Side-chain swaps in a minibinder against ribosomal protein L7Ae

The target was ribosomal protein L7Ae from Bacillaceae: MTASFLSFLGLAARAGRVKTGDDTVLKEMRKGSLHLVIIASDASPNTQKKFRDKSSYYHVPMLIAKDRDSLGQAIGKHSRVIVGVTDKGFANKLISMLDD

The starting design was a 65-residue minibinder: MSWKEYTRLFLEAVAEGNEDEMMKQLIKVSESPGADREAVDLMIRFYVYDEPSALVELKELAKRQ

Modelled complex:
Amino acid sequence: MTASFLSFLGLAARAGRVKTGDDTVLKEMRKGSLHLVIIASDASPNTQKKFRDKSSYYHVPMLIAKDRDSLGQAIGKHSRVIVGVTDKGFANKLISMLDD
Amino acid sequence: MSWKEYTRLFLEAVAEGNEDEMMKQLIKVSESPGADREAVDLMIRFYVYDEPSALVELKELAKRQ
């Protein structure tokens, strides 16, 4: 279940459907190209609030999940606090893995 | 195990309606060195995008081995 989420995020990254980094993800969100934002559970309260406010404004689903090291490793990078999914199909599957 | 065996297991999971197993095998193929990119793309088209034609194409690809 948890391992499935990170493994599937890795698939999305290998398929070129993931962006990361504060500015990059916000840019995709403003463009309407972002379909999910994942925020590491160990992100600062300020970062969590910033992205909660932005995701609400732009109507992009947001998940707070895992930690920055796990997210980074899943996408073949160093630690990452913010991961954006740019494909609706992948986004929907990822949400379903963590939704009730 | 080769990506071809994972592809076969994916097709078996489809026949059984086992979506968890389908996802598991898709991930394994995508992680496999030298995996056929077309096979991965077809599995994504079927599993993620619900394209029935992708399954037909995947079965044909599997037969060409």
């Amino acid at each position: 279940m948890t391992a499935s989420f990170l493994s599937f995020l890795g698939l999305a990254a290998r398929a070129g459907r993931v962006k990361t980094g504060d500015d990059t993800v916000l840019k995709e969100m403003r463009k309407g190209s972002l379909h999910l934002v994942i925020i590491a559970s160990d992100a600062s309260p300020n970062t969590q609030k910033k992205f909660r406010d932005k995701s609400s404004y732009y109507h992009v689903p947001m998940l707070i999940a895992k930690d920055r090291d796990s997210l980074g490793q899943a996408i073949g990078k160093h630690s990452r606090v913010i991961v954006g999914v740019t494909d609706k199909g992948f986004a929907n599957k990822l949400i379903s893995m963590l939704d009730d | 195990m080769s990506w071809k065996e994972y592809t076969r297991l994916f097709l078996e999971a489809v026949a059984e309606g086992n979506e968890d197993e389908m996802m598991k095998q898709l991930i394994k193929v995508s992680e496999s060195p030298g995996a056929d990119r077309e096979a991965v793309d077809l599995m994504i088209r079927f599993y993620v995008y619900d394209e029935p034609s992708a399954l037909v194409e995947l079965k044909e690809l599997a037969k060409r081995q």

The site was mostly helical. On the target, Phe8, Leu11, Phe90 and Met97 formed a hydrophobic surface, accompanied by Ser7, Gly89 and the charged Arg14, Asp87 and Lys93. The binder met it with its second and third helices. All structures and binding effects here were computed, and none should be taken as an experimental finding. Each round made one swap in the incumbent, the best binder so far.

The first round changed isoleucine 27 to glutamine in the second helix, where the isoleucine lay against the target's Ser7 and Phe8. The swap seemed to diminish predicted affinity. No reliable pose emerged, but a polar amide was presumably a poor cover for an aromatic ring.

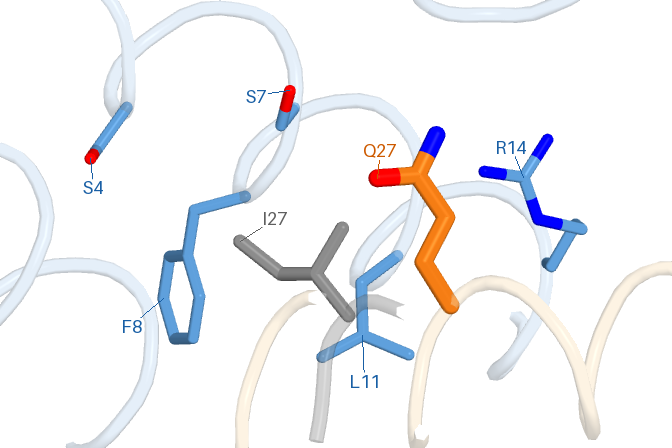
Isoleucine 27 to glutamine near the target's Ser7 and Phe8, with the old side chain gray, the new one orange and target residues blue. Here and below, any dashes link polar atoms that lie close in one sampled model; the text goes by what most predictions agree on, which may be fewer bonds.

Next came serine 30 to lysine, replacing a second-helix hydrogen bond partner of the target's Arg14. The variant was predicted to bind more loosely than the incumbent. Its placement was uncertain, though a long, positive side chain beside an arginine could bring both crowding and repulsion.

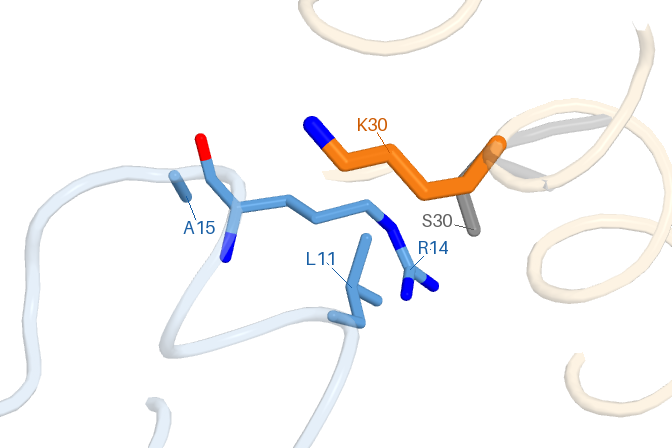
Serine 30 to lysine, laid onto the earlier design's pose, near the target's Arg14.

In the third helix, the swap of tyrosine 47 to arginine removed a ring that rested on the target's Phe8 and Lys93. The computed verdict was poorer binding. The complex could not be modelled with confidence. Arginine plausibly fitted Phe8 less well and put like charge beside Lys93.

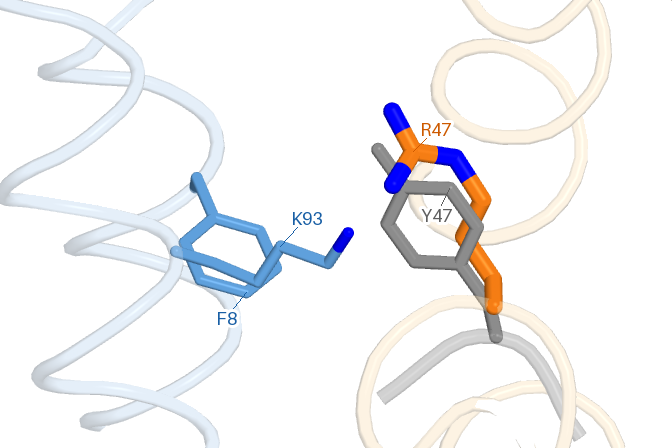
Tyrosine 47 to arginine near the target's Phe8 and Lys93.

Round four changed tyrosine 49 to arginine. This third-helix tyrosine touched the target's loop residue Asp87 and hydrogen-bonded to it. The variant was predicted to be neither stronger nor weaker, so the incumbent stayed. Arginine formed a salt bridge with Asp87, apparently an even trade for the ring's contacts.

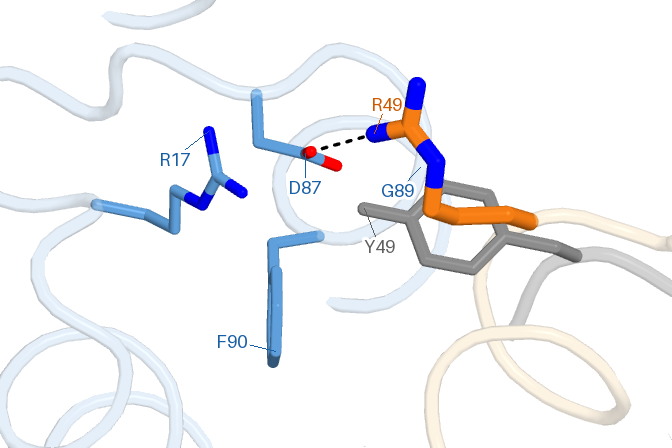
Tyrosine 49 to arginine near the target's Asp87 and Gly89.

The swap of aspartate 41 to glutamate altered a third-helix residue that had no consistent contact with the target. It made predicted binding stronger, and the variant became the incumbent. Glutamate formed a salt bridge with Arg17 in a target loop, probably because its extra methylene supplied the reach. Elsewhere, the binder's Glu31 settled against the target's Arg14, and its Tyr49 gained packing and a backbone hydrogen bond at the target's Gly89.

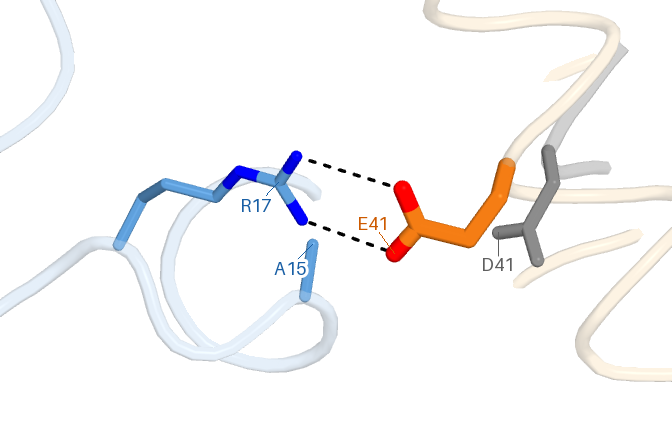
Aspartate 41 to glutamate near the target's Ala15 and Arg17.

Round six changed glutamate 41 to glutamine, at the binder's end of that bridge to Arg17. Against the target, this variant was computed to perform worse than the incumbent. Glutamine held no lasting contact, and the recent gains at the binder's Glu31 and Tyr49 disappeared. Since the two side chains are nearly the same size, the position seemed to need charge as well as length.

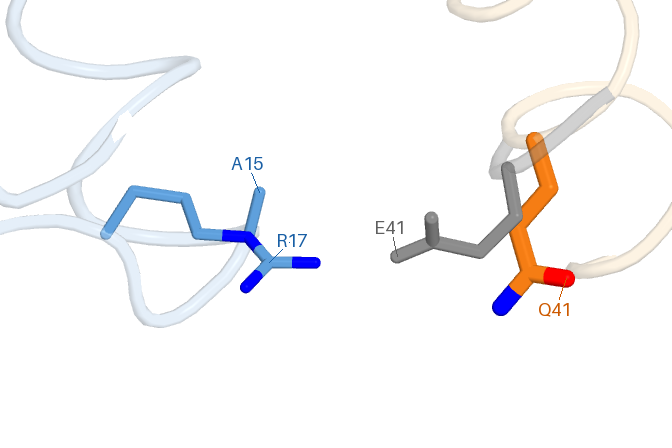
Glutamate 41 to glutamine near the target's Arg17.

Then came isoleucine 27 to glutamate. In the current incumbent, the isoleucine sat against the target's Ser7 and Leu11. The swap appeared to diminish predicted affinity sharply. There was no trustworthy pose to inspect, but stripping water from a carboxylate to press it against leucine would be costly.

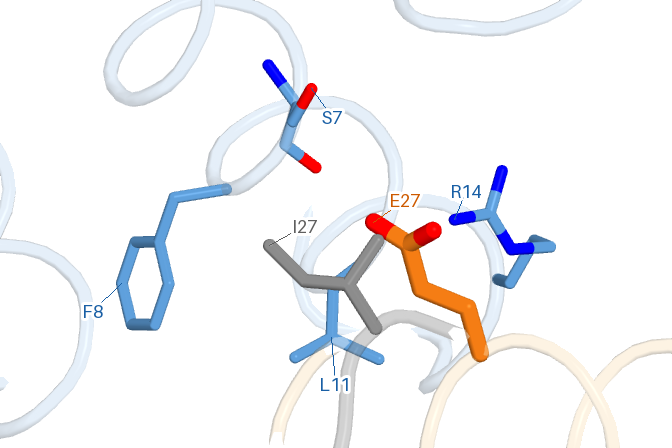
Isoleucine 27 to glutamate near the target's Ser7, Phe8 and Leu11.

Round eight changed glutamate 31 to isoleucine in the second helix. The glutamate lay along the target's Arg14 and formed a salt bridge with it. Modelled binding was looser than the incumbent's. Isoleucine only grazed Arg14, and a short hydrocarbon presumably could not replace the charge pairing.

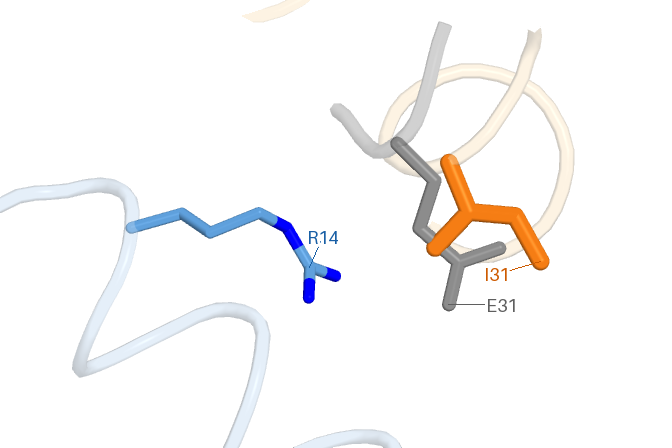
Glutamate 31 to isoleucine near the target's Arg14.

The swap of lysine 24 to glutamate reversed the charge of a second-helix residue with no regular partner on the target. Predicted binding came out essentially unaffected, and the swap was not kept. Glutamate found no partner either, suggesting that added negative charge mattered little without something to pair with.

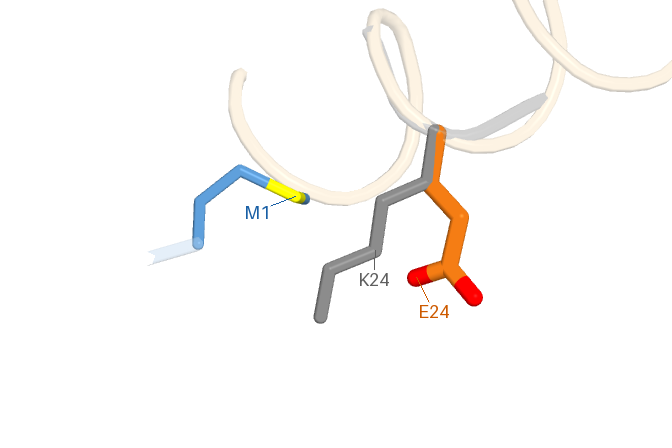
Lysine 24 to glutamate, drawn with the target's Met1.

Round ten changed glutamate 31 to aspartate, shortening the side chain that both lay on and charge-paired with the target's Arg14. This variant was predicted to be much the weaker binder. The salt bridge survived, but the packing did not. The binder also lost Glu41's bridge to the target's Arg17 and Tyr49's hydrogen bond to the target's Gly89. Perhaps reaching Arg14 with a shorter arm pulled the binder out of position.

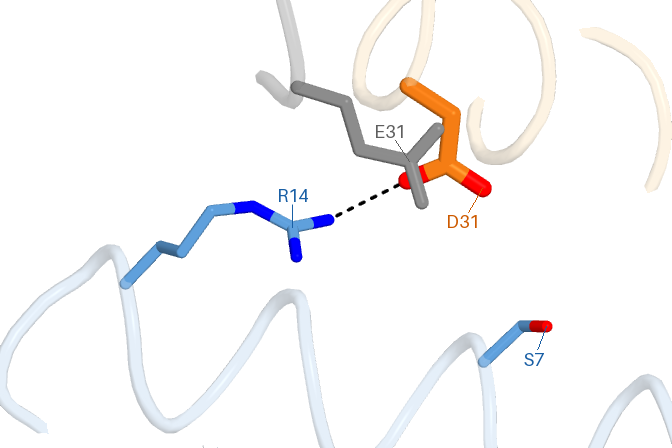
Glutamate 31 to aspartate near the target's Arg14.

The next swap was isoleucine 44 to glutamate, at a third-helix position resting on the target's Phe90. It made computed binding much weaker. Glutamate touched the target's Leu11 and Phe90, and the binder's Tyr49 also reached Phe90, but Glu31's packing, Glu41's salt bridge and Tyr49's bond to the target backbone were lost. A charge between hydrophobic residues probably cost more than the new contacts returned.

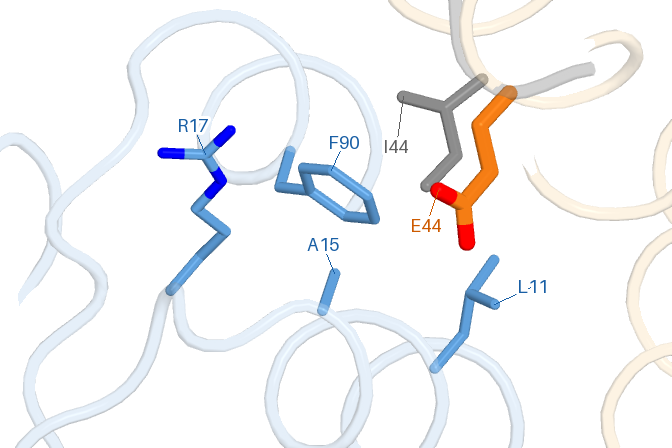
Isoleucine 44 to glutamate near the target's Leu11 and Phe90.

Round twelve changed isoleucine 27 to methionine, again at the contact with the target's Ser7 and Leu11. The variant performed far worse than the incumbent in the prediction. Methionine lay against the target's Gly10 and Leu11. The binder's Tyr47 and Val48 each gained a contact, but its Met23 left the target's Met97 and its Ser30 no longer bonded to the target's Arg14. With glutamine, glutamate and methionine all ranking lower, isoleucine's compact, branched shape seemed to matter alongside its hydrophobicity.

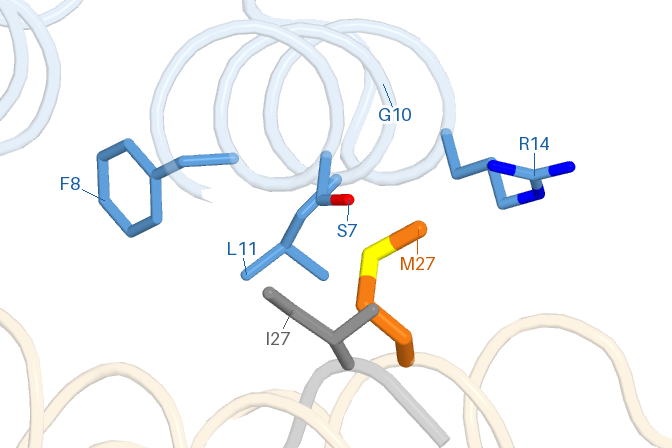
Isoleucine 27 to methionine near the target's Ser7, Gly10 and Leu11.

The swap of isoleucine 44 to leucine put an isomer in place of the residue on the target's Phe90. It seemed to cut predicted affinity severely. Leucine still touched Phe90, and the backbone of the binder's Tyr47 gained a hydrogen bond to the target's Lys93. However, the binder's Met23 came off the target's Phe8, and its Glu31 let go of the target's Arg14. Moving the branch point may have changed how both helices sat.

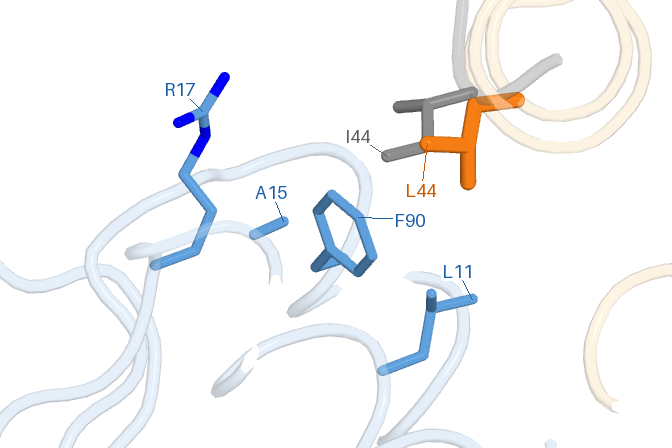
Isoleucine 44 to leucine near the target's Leu11 and Phe90.

Round fourteen changed leucine 26 to lysine in the second helix, where the leucine met the target's Leu11. Binding was expected to be far looser than the incumbent's. No dependable pose was found, and the likely trouble was a charge placed in a hydrophobic contact.

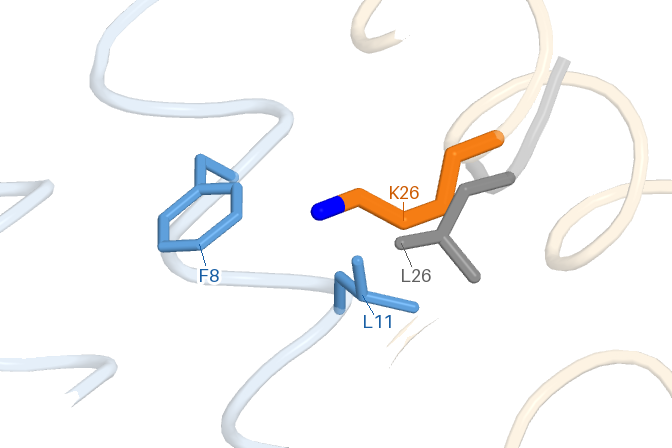
Leucine 26 to lysine near the target's Phe8 and Leu11.

Next was glutamate 41 to proline, another replacement for the partner of the target's Arg17. The predicted result was poorer binding. Proline made no persistent contact. The backbone of the binder's Tyr47 bonded to the target's Lys93, but Glu31's packing and Tyr49's bond to the target backbone vanished. As with glutamine, the missing salt bridge was the simplest explanation.

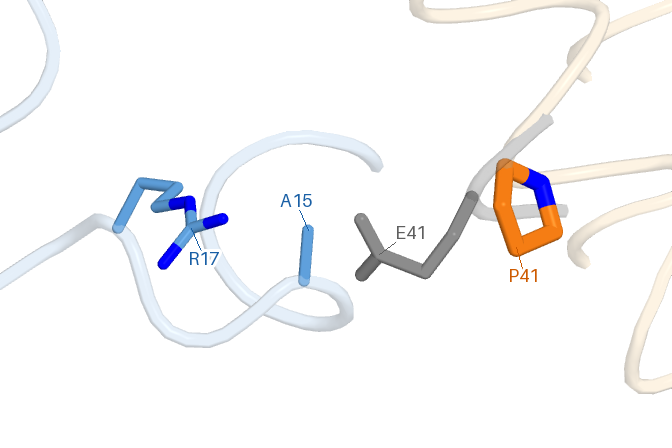
Glutamate 41 to proline near the target's Arg17.

Round sixteen changed leucine 26 to alanine, trimming the side chain that met the target's Leu11. The variant was modelled as the weaker binder. Alanine scarcely reached Leu11. The penalty was smaller than with lysine, which suggested that leaving a gap cost less than inserting a charge.

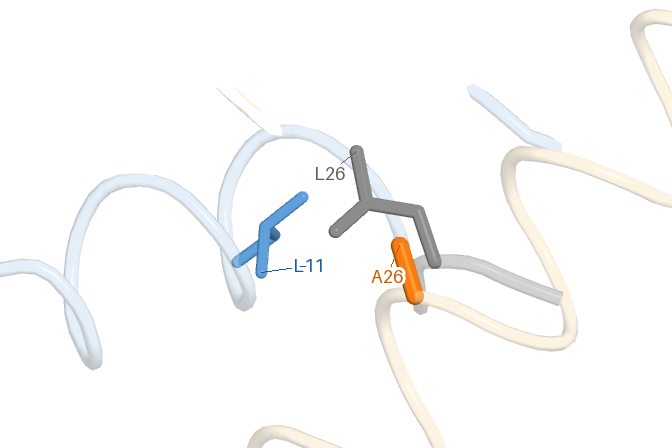
Leucine 26 to alanine near the target's Leu11.

The swap of methionine 23 to histidine replaced a second-helix residue spanning the target's Phe8 and Met97. It made predicted binding far weaker. Histidine touched both residues, and only the packing of the binder's Glu31 on the target's Arg14 was lost, so the contacts hardly explained so large a drop. A rigid, polar ring may have suited this oily patch poorly.

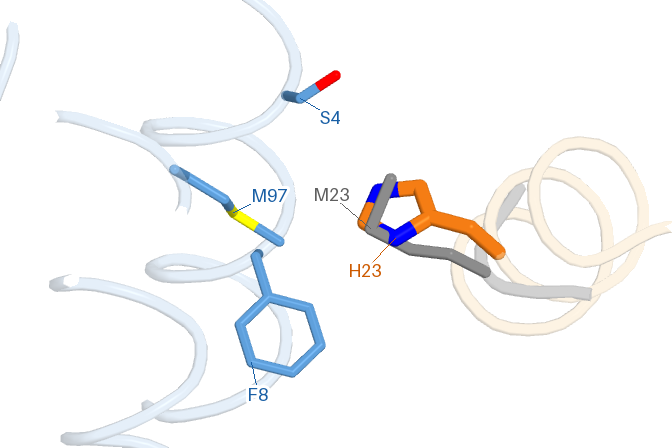
Methionine 23 to histidine near the target's Phe8 and Met97.

Round eighteen changed tyrosine 49 to histidine. By now the tyrosine both touched and hydrogen-bonded to the target's Asp87 and Gly89. The variant was predicted to perform far better than the incumbent and took its place. Histidine kept both interactions with Asp87 but neither with Gly89, so the contacts alone did not account for the gain. The smaller ring may have met the carboxylate with better geometry.

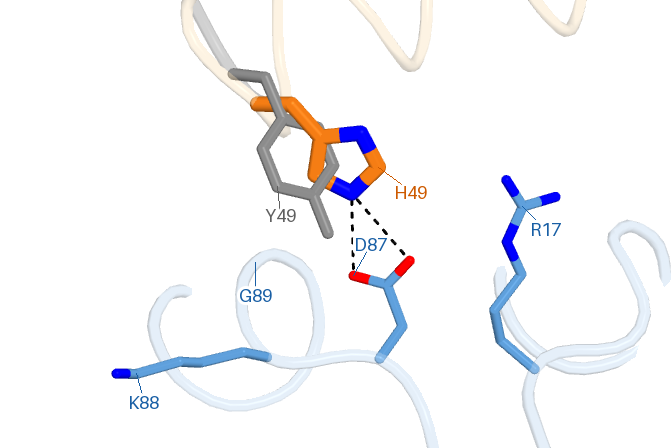
Tyrosine 49 to histidine near the target's Asp87 and Gly89.

Round nineteen changed histidine 49 to glutamine, replacing the ring that lay against the target's Asp87 and bonded to it. The swap appeared to reduce predicted affinity greatly. Glutamine kept the hydrogen bond without the packing. The binder's Ile27 shifted from the target's Leu11 to Phe8, and its Glu31 lost the salt bridge to the target's Arg14. A hydrogen bond alone was apparently insufficient to match histidine.

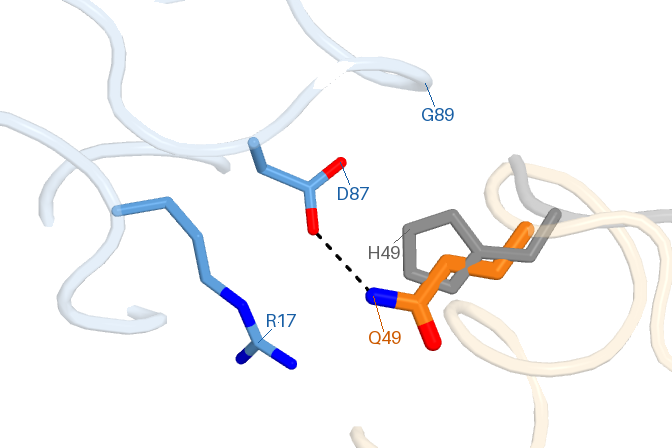
Histidine 49 to glutamine near the target's Asp87.

The best design carried two swaps, aspartate 41 to glutamate and tyrosine 49 to histidine: MSWKEYTRLFLEAVAEGNEDEMMKQLIKVSESPGADREAVELMIRFYVHDEPSALVELKELAKRQ

It was predicted to bind far better than the starting design, and its interface was modelled with confidence.

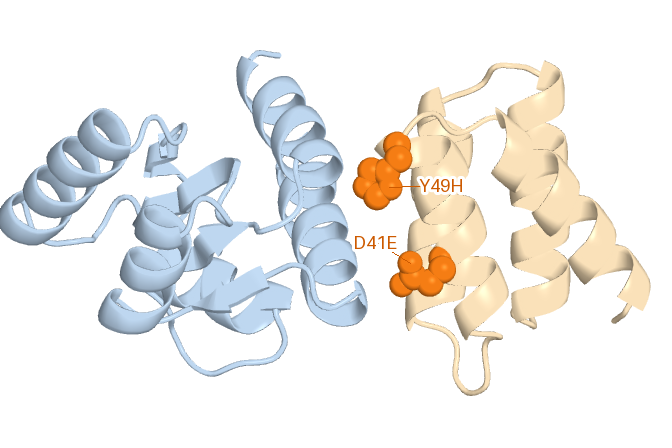
The final complex, with the target pale blue, the binder pale orange and the side chains that differ from the start as orange spheres.

Overall, the predictions favored closely fitted hydrophobic side chains over the target's Phe8, Leu11, Phe90 and Met97. These were the binder's Met23, Leu26, Ile27, Ile44 and Tyr47, joined by Val48, which was never varied. Charged, polar or smaller replacements fared poorly where tried, and even hydrophobic substitutes for the two isoleucines were heavily penalized.

Around that core, the predictions favored glutamates at binder positions 31 and 41 for the target's Arg14 and Arg17, serine rather than lysine at 30, and histidine at 49 against the target's Asp87. They argued against shortening or neutralizing either glutamate, placing positive charge beside the target's basic residues, and assuming that a similar side chain would fit equally well.